The target is large ribosomal subunit protein uL22 from Ehrlichia ruminantium. The site is a mostly helical surface, where exposed hydrophobic side chains lie among charged and polar ones, and the binder is a 118-residue nanobody. None of these nanobodies has been made or tested, so all structures and binding effects are computed predictions.

Target sequence: MSKVLVEAKGMGLRSTPYKLNLVADLIRGKPVSVAVMYLKFCKKKSARYISKVLKSAIANAQANYSVDVDNLYIKEVLVGKSFSLRRIHARARGKACRVYKHYGNVIIKLFERV

Starting nanobody sequence: EVQLVESGGGLVQPGGSLTLSCAASGSTSRFNIMAWYRQAPGKKRELVAGINRRGYPDYADSVKGRFTISRDNAKNSVYLQMNSLRAEDTAVYYCAVLILTVNWSEHWGQGTLVTVSS

Co-folded model of the target and the binder:
């Protein structure tokens, strides 16, 4: 396999690793240009986070290596747990509930294929 | 300014074939992706097929093996060969192009109707 050219990270994203991974599966192993297309029409919130990370990875590749975007492929999309925050929200009179806010991390690694 | 002109839509019987064409003009921009989307009545627009400048295609699962996307970079044109058409393929088909610069931009055609009567 070709070696990794660049990577970009999205840390502390307000989504669960499960939801992030569902979207990540759509783009694993694809040409970057095709992956952008899939993410644009995915209505899931996680697609917005992953699109930002991918956009950063592409920008890094162009800035540091002057590569043609058409030669970039997605090598890896790594999804992991970041942290969870417990919140207690007051509800209607006399009741409180616990709300867990989950955060995940995404790392996108790109390689060049001529 | 980018202008997209679709052609090739029409009425066809189930099992039939159509070829959609789309020419992009009005700019010398390099289109990183050329694609076909479709929207059936009452449904959201969905990706049908896309192809990058190197000719690598990808397809929605519902059309794999039946549709073939191709492009001609010299003419800035994209084509969709649709075979073994089914009633569920009835939709307005849209040509789209994406330019992947720092500020990603997209351009869309007006659409061409494909009707597969059963």
């Amino acid at each position: 396999m070709s070696k990794v050219l660049v990577e970009a990270k999205g840390m502390g994203l307000r989504s669960t690793p499960y939801k992030l991974n569902l979207v990540a599966d759509l783009i694993r192993g694809k040409p970057v240009s095709v992956a952008v297309m899939y993410l644009k029409f995915c209505k899931k919130k996680s697609a917005r986070y992953i699109s930002k990370v991918l956009k950063s990875a592409i920008a890094n590749a162009q800035a540091n290596y002057s590569v043609d975007v058409d030669n970039l492929y997605i090598k890896e999309v790594l999804v992991g747990k970041s942290f969870s925050l417990r919140r207690i929200h007051a509800r209607a009179r006399g009741k409180a509930c616990r709300v867990y806010k989950h955060y995940g991390n995404v790392i996108i690694k790109l390689f060049e294929r001529v | 300014e980018v202008q997209l002109v679709e052609s090739g839509g029409g009425l066809v019987q189930p099992g039939g074939s159509l070829t959609l064409s789309c020419a992009a003009s009005g700019s010398t921009s390099r289109f990183n992706i050329m694609a076909w989307y479709r929207q059936a009545p009452g449904k959201k627009r969905e990706l049908v097929a896309g192809i990058n400048r190197r000719g690598y295609p990808d397809y929605a699962d519902s059309v794999k093996g039946r549709f073939t996307i191709s492009r001609d970079n010299a003419k800035n044109s994209v084509y969709l060969q649709m075979n073994s058409l089914r009633a569920e393929d009835t939709a307005v088909y849209y040509c789209a192009v994406l330019i992947l610069t720092v500020n990603w931009s997209e351009h869309w055609g007006q659409g061409t109707l494909v009707t597969v009567s059963s």

Residues are numbered sequentially along each chain, without an antibody numbering scheme. Each variant is made from the running best and compared with it, and a mutation is carried forward only where I say so.

Now, when it comes to Ile33→Asp in CDR1, predicted binding to the target gets far worse. Ile33 rests against the target's Ser33 and Met37. With aspartate there, the nanobody cannot be placed reliably on the target, so there are no new contacts to read. A plausible inference is that this spot tolerates a negative charge poorly, since a carboxylate is costly to strip of water unless it finds good partners. The starting design remains the running best.

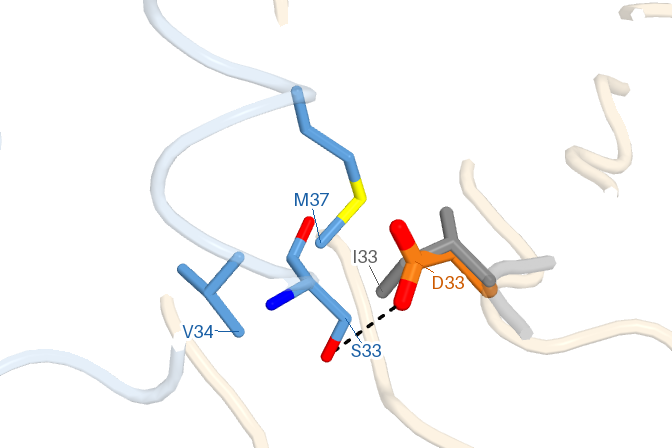
Ile33→Asp, with the old side chain in gray, the new one in orange, and target residues Ser33, Val34 and Met37 in blue. Only one of the repeated predictions is pictured each time, with dashes for its possible hydrogen bonds; some don't hold up in repeat predictions, and the text doesn't count them.

Swapping in Gly50→Val in CDR2 leaves the nanobody about as good a binder, by prediction. Glycine only grazes the target's Met37, whereas valine lies against both Met37 and Val34. Meanwhile the binder's Asp58 loses its own contact with that Val34, so the added hydrophobic surface may simply trade one contact for another.

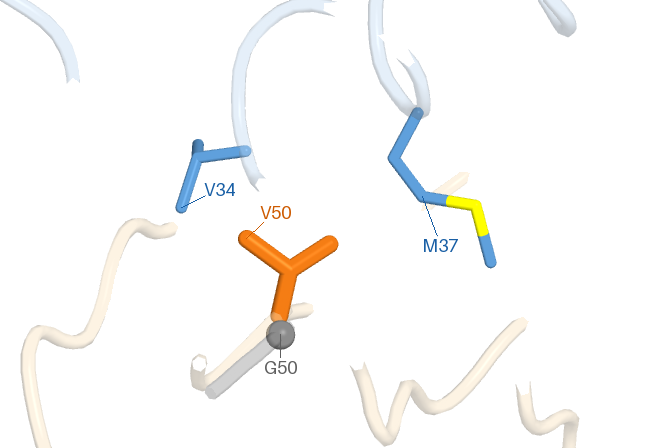
Gly50→Val beside target residues Val34 and Met37.

The computed outcome of Leu98→Ile in CDR3 is essentially no change in engagement of the target. Both side chains sit against the target's Met37. They are equal in size and differ in where they branch, which suggests that either aliphatic shape suits the flexible methionine.

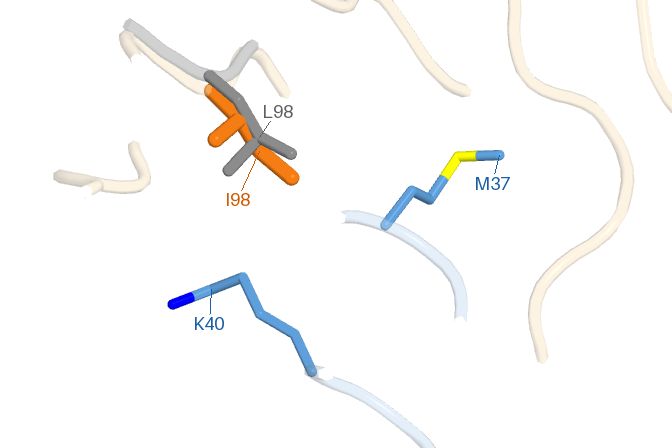
Leu98→Ile with target residues Met37 and Lys40.

All told, the Arg54→Leu variant is predicted to bind the target much the same. This CDR2 arginine contacts the target's Asp70 and Val114, and hydrogen bonds to Asn71 and the backbone of Arg113 and Val114. Leucine keeps only the Asp70 contact, and the binder's Tyr56 exchanges target Tyr73 for Val34. The lost hydrogen bonds apparently contribute little net binding, perhaps because water satisfies those groups just as well.

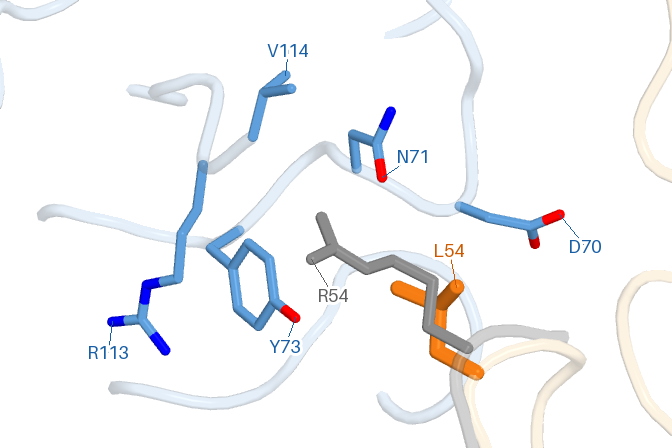
Arg54→Leu with target residues Asp70, Asn71, Tyr73, Arg113 and Val114.

Once Gly50→Thr is in place, the nanobody is expected to bind the target about as before. Threonine makes fuller contact with the target's Met37 than glycine does. Elsewhere, the binder's Tyr56 moves from target Tyr73 to Val34, and its Leu100 loses target Ser33. As with valine, filling this space with a small branched side chain brings no clear benefit.

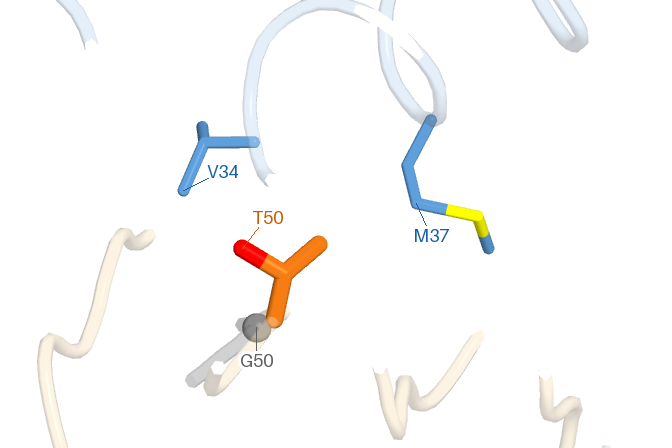
Gly50→Thr next to target residues Val34 and Met37.

With Trp104→Leu in CDR3, modelled binding stays about where it was. Tryptophan lies against the target's Val36 and Lys55, while the smaller leucine meets Lys40 instead, and the binder's Tyr56 loses target Tyr73. Lysine has a long hydrocarbon stem that can accommodate a leucine, so the new contact may compensate, or the old ones may matter little.

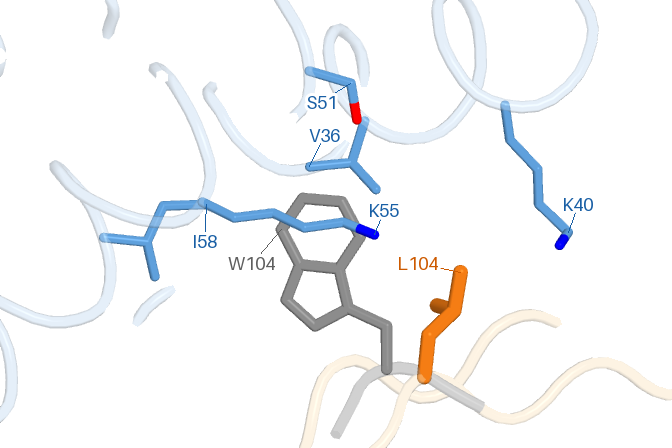
Trp104→Leu among target residues Val36, Lys40, Ser51, Lys55 and Ile58.

Swapping in Trp104→Pro gives a binder of roughly equal predicted strength. Proline retains the contact with target Lys55 but loses Val36, and the binder's Tyr56 again shifts from target Tyr73 to Val34. The loop seems to accept both the loss of a large aromatic ring and proline's restriction on the backbone.

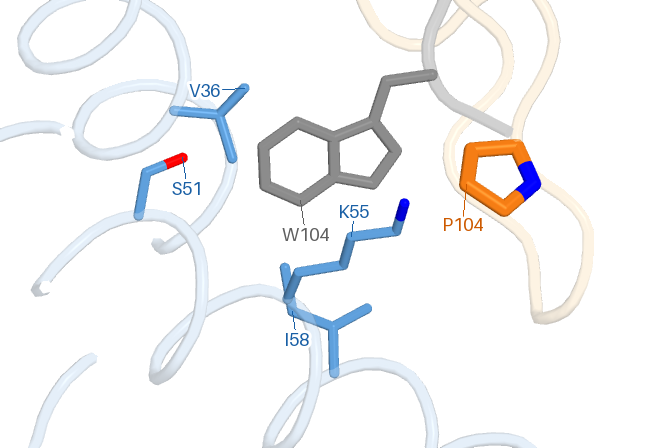
Trp104→Pro among target residues Val36, Ser51, Lys55 and Ile58.

The predicted result of Arg30→Lys in CDR1 is no real change. Arginine forms a salt bridge with the target's Asp68, while lysine, despite carrying the same charge, finds no lasting partner. The binder's Arg53 picks up a salt bridge to Asp68, which may cover the loss.

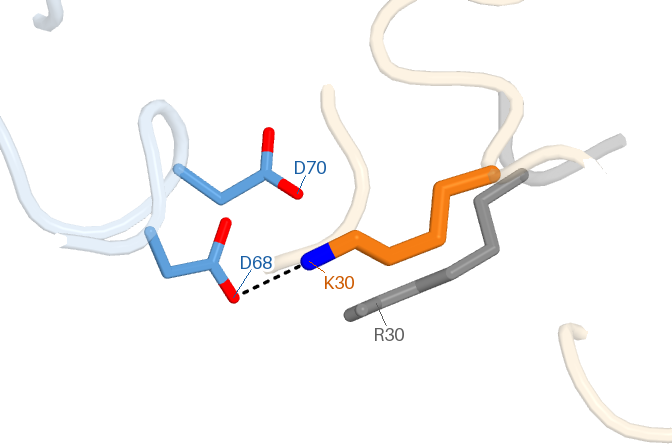
Arg30→Lys with target residues Asp68 and Asp70.

Overall, the Ile33→Asn variant binds the target about the same in the calculations. Asparagine keeps isoleucine's contacts with target Ser33 and Met37, and the binder's Leu98 gains one with target Val36. The comparison with aspartate is useful, because the two are nearly the same shape. Since the neutral one is tolerated, charge is a likelier cause of the earlier loss than polarity or size.

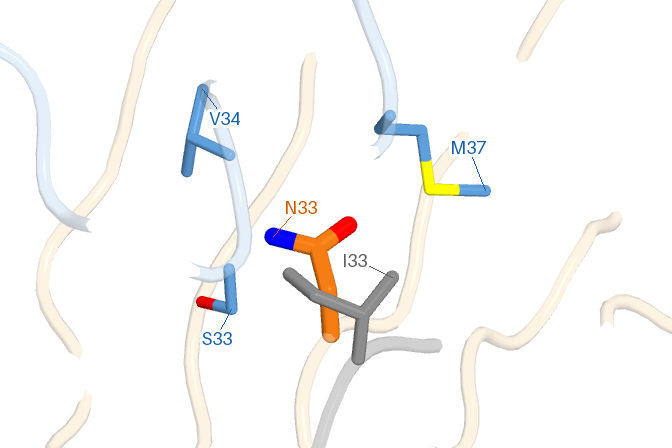
Ile33→Asn beside target residues Ser33, Val34 and Met37.

Once Tyr56→Arg is introduced in CDR2, the nanobody is predicted to bind much as before. Arginine preserves tyrosine's contacts with target Pro31 and Tyr73 and adds a hydrogen bond to Tyr73, but it also brings its positive charge near the target's Arg113. Elsewhere in the binder, Tyr37 gains a hydrogen bond to the backbone of target Met37, Arg53 pairs with target Asp68, and Leu100 loses target Ser33. The gains and penalties may roughly cancel.

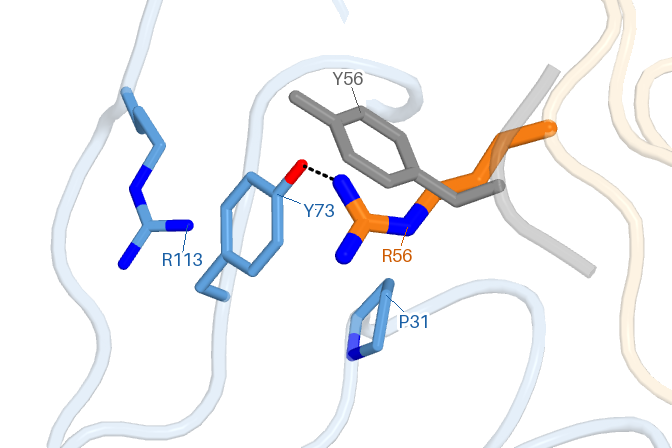
Tyr56→Arg with target residues Pro31, Tyr73 and Arg113.

When it comes to Trp104→Lys, computed binding holds about level. The tryptophan's contacts with target Val36 and Lys55 disappear, and lysine makes no persistent ones in their place. Taken with leucine and proline, this suggests that Trp104 contributes little, however substantial it looks at the interface.

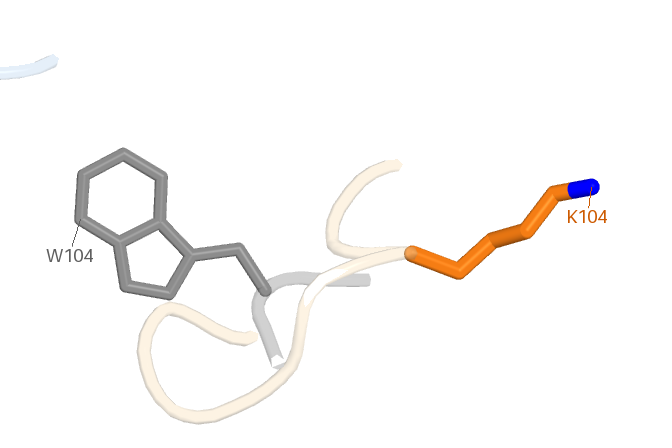
Trp104→Lys, with the old binder overlaid on the new pose and no target residue near enough to be drawn.

Swapping in Thr101→Gly in CDR3 makes the nanobody a stronger predicted binder. Threonine has no stable contact with the target, while glycine comes just within reach of target Ile58, Ala59, Gln62 and Val69. Next door, the backbone of the binder's Val102 gains a hydrogen bond to Gln62. Target Phe41 gains contact with the binder's Leu47 and loses it with Trp108, and the binder's Tyr56 trades target Tyr73 for Val34. My reading is that glycine, with no side chain and more backbone freedom, lets the loop settle closer to the helix. This variant becomes the running best.

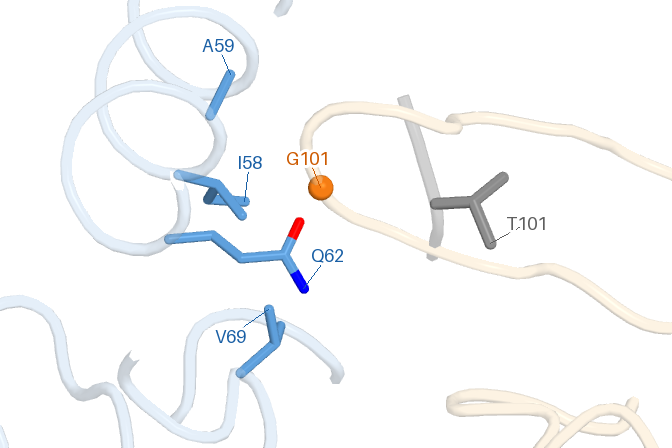
Thr101→Gly with target residues Ile58, Ala59, Gln62 and Val69.

The modelled effect of Tyr56→Asn on target engagement is negligible. In the running best, Tyr56 leans on target Val34, whereas asparagine only brushes Val34 and Met37. As the arginine variant also suggests, an aromatic ring seems dispensable here.

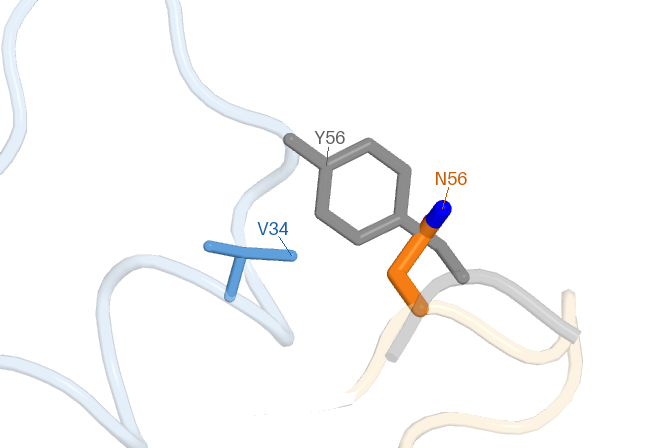
Tyr56→Asn beside target residue Val34.

All told, the Gly50→Asp variant is predicted to bind the target more strongly. Aspartate sits against target Met37, which glycine hardly reaches, while the binder's Leu98 loses a contact with target Lys40. These contacts do not explain the gain: no salt bridge or hydrogen bond to the target appears, and valine and threonine also reach Met37 without benefit. Those two were tried before Gly101 was present, so the comparison is imperfect. Asp50 joins Gly101 in the running best.

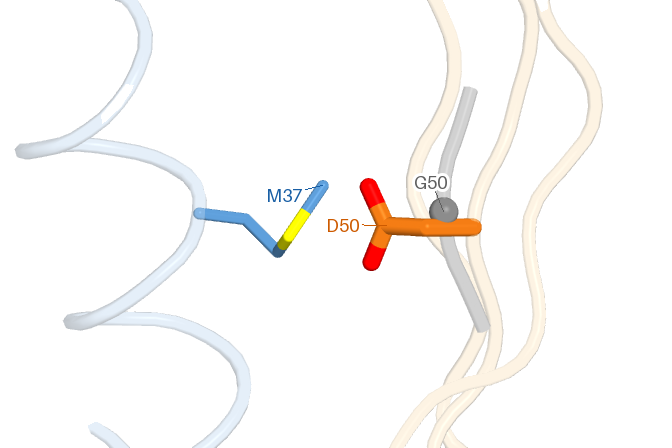
Gly50→Asp beside target residue Met37.

Once Asp58→Leu is made in CDR2, the nanobody is expected to bind the target more tightly. Aspartate touches target Tyr38 and hydrogen bonds to it, while leucine spreads across Met37, Tyr38 and Phe41. A nonpolar side chain probably suits this patch of methionine and aromatic rings better than a carboxylate does. The binder's Tyr56 also takes over hydrogen bonding to Tyr38, so that residue still has a polar partner. Among the other binder residues, Asn52 gains target Met37, Leu47 exchanges Met37 for Lys40, and Tyr37 loses Phe41. Leu58 is carried forward with Asp50 and Gly101.

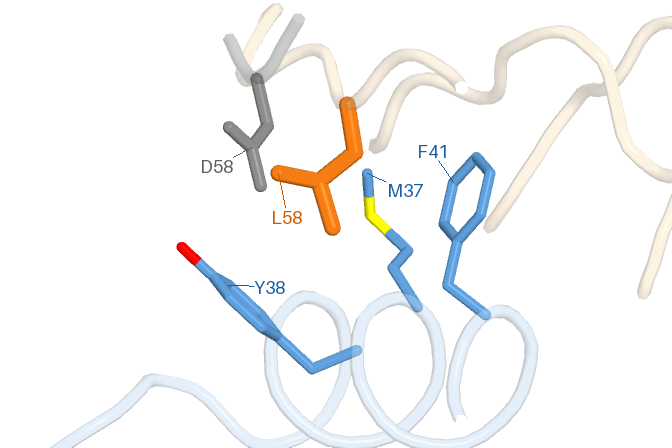
Asp58→Leu with target residues Met37, Tyr38 and Phe41.

As for Val102→Tyr in CDR3, predicted binding stays roughly where it was. Valine lies along target Ala59, Gln62 and Ala63, with its backbone hydrogen bonded to Gln62. Tyrosine keeps that bond, but its packing narrows to Ala63. The larger ring seems to find nothing extra to grip on this helix.

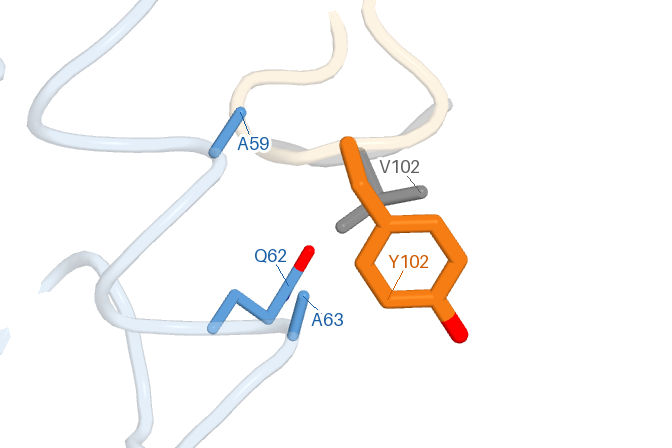
Val102→Tyr alongside target residues Ala59, Gln62 and Ala63.

Putting in Val102→Arg leaves an about equally good binder in the prediction. Arginine maintains valine's contacts with target Ala59, Gln62 and Ala63, presumably through its aliphatic stem, along with the backbone hydrogen bond to Gln62. Such different side chains faring alike suggests that the backbone is what counts at this position.

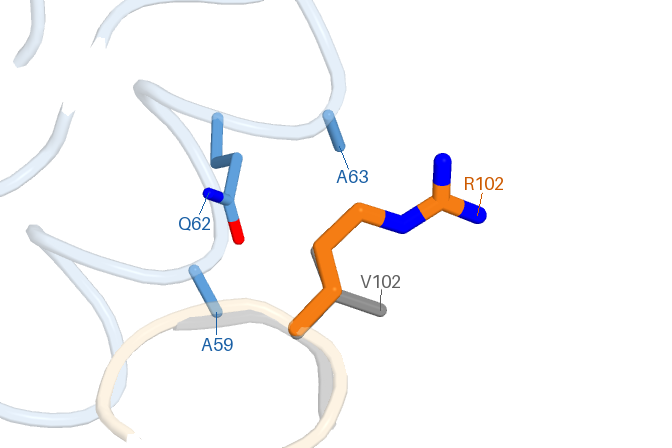
Val102→Arg alongside target residues Ala59, Gln62 and Ala63.

The computed outcome of Arg30→Ser is no appreciable change in binding. The salt bridge with target Asp68 is lost, and serine makes no sustained contact. Unlike in the lysine variant, no replacement bridge appears, so the simpler reading of both results is that this charge pair adds little.

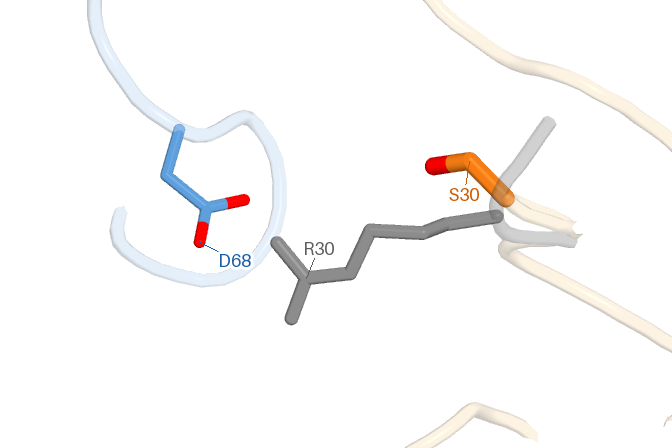
Arg30→Ser with target residue Asp68.

The overall best design is Gly50→Asp/Asp58→Leu/Thr101→Gly. It is predicted to bind far better than the starting nanobody, and its interface is modelled with confidence.

Final nanobody sequence: EVQLVESGGGLVQPGGSLTLSCAASGSTSRFNIMAWYRQAPGKKRELVADINRRGYPLYADSVKGRFTISRDNAKNSVYLQMNSLRAEDTAVYYCAVLILGVNWSEHWGQGTLVTVSS

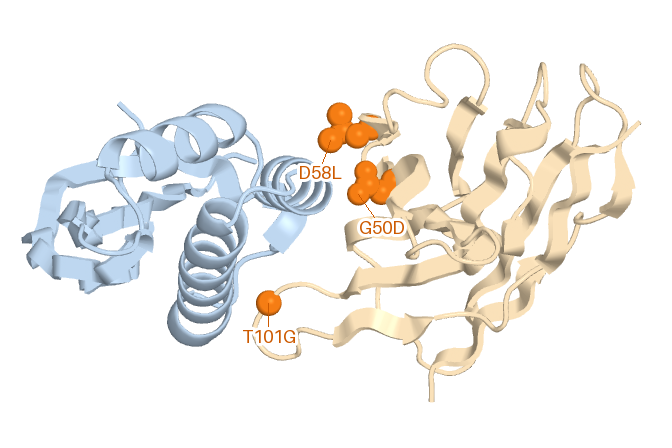
The whole final complex, with the target in pale blue, the binder in pale orange and the Gly50→Asp/Asp58→Leu/Thr101→Gly changes as orange spheres.

What the predictions favor against this target is, first, good coverage of its Met37, Tyr38 and Phe41 patch. Leucine at binder position 58 does that better than aspartate, alongside Leu47 and Ile33. Aspartate is favored over glycine at position 50, though the reason is unclear. Second, they favor a CDR3 that lies close to the helix bearing target Ala59 and Gln62, with glycine at binder position 101 and a backbone hydrogen bond from 102, where valine, tyrosine and arginine all serve. The binder's Leu100 adds hydrophobic contact, and its Arg53 and Glu106 form salt bridges with target Asp70 and Lys40 respectively, but no variant tests their importance.

Binder positions 30, 54, 56 and 104 tolerate the replacements tried without any clear predicted gain, and 98 accepts either leucine or isoleucine. The thing to avoid is aspartate at binder position 33, facing target Ser33 and Met37, where the predictions favor an uncharged side chain such as isoleucine or asparagine.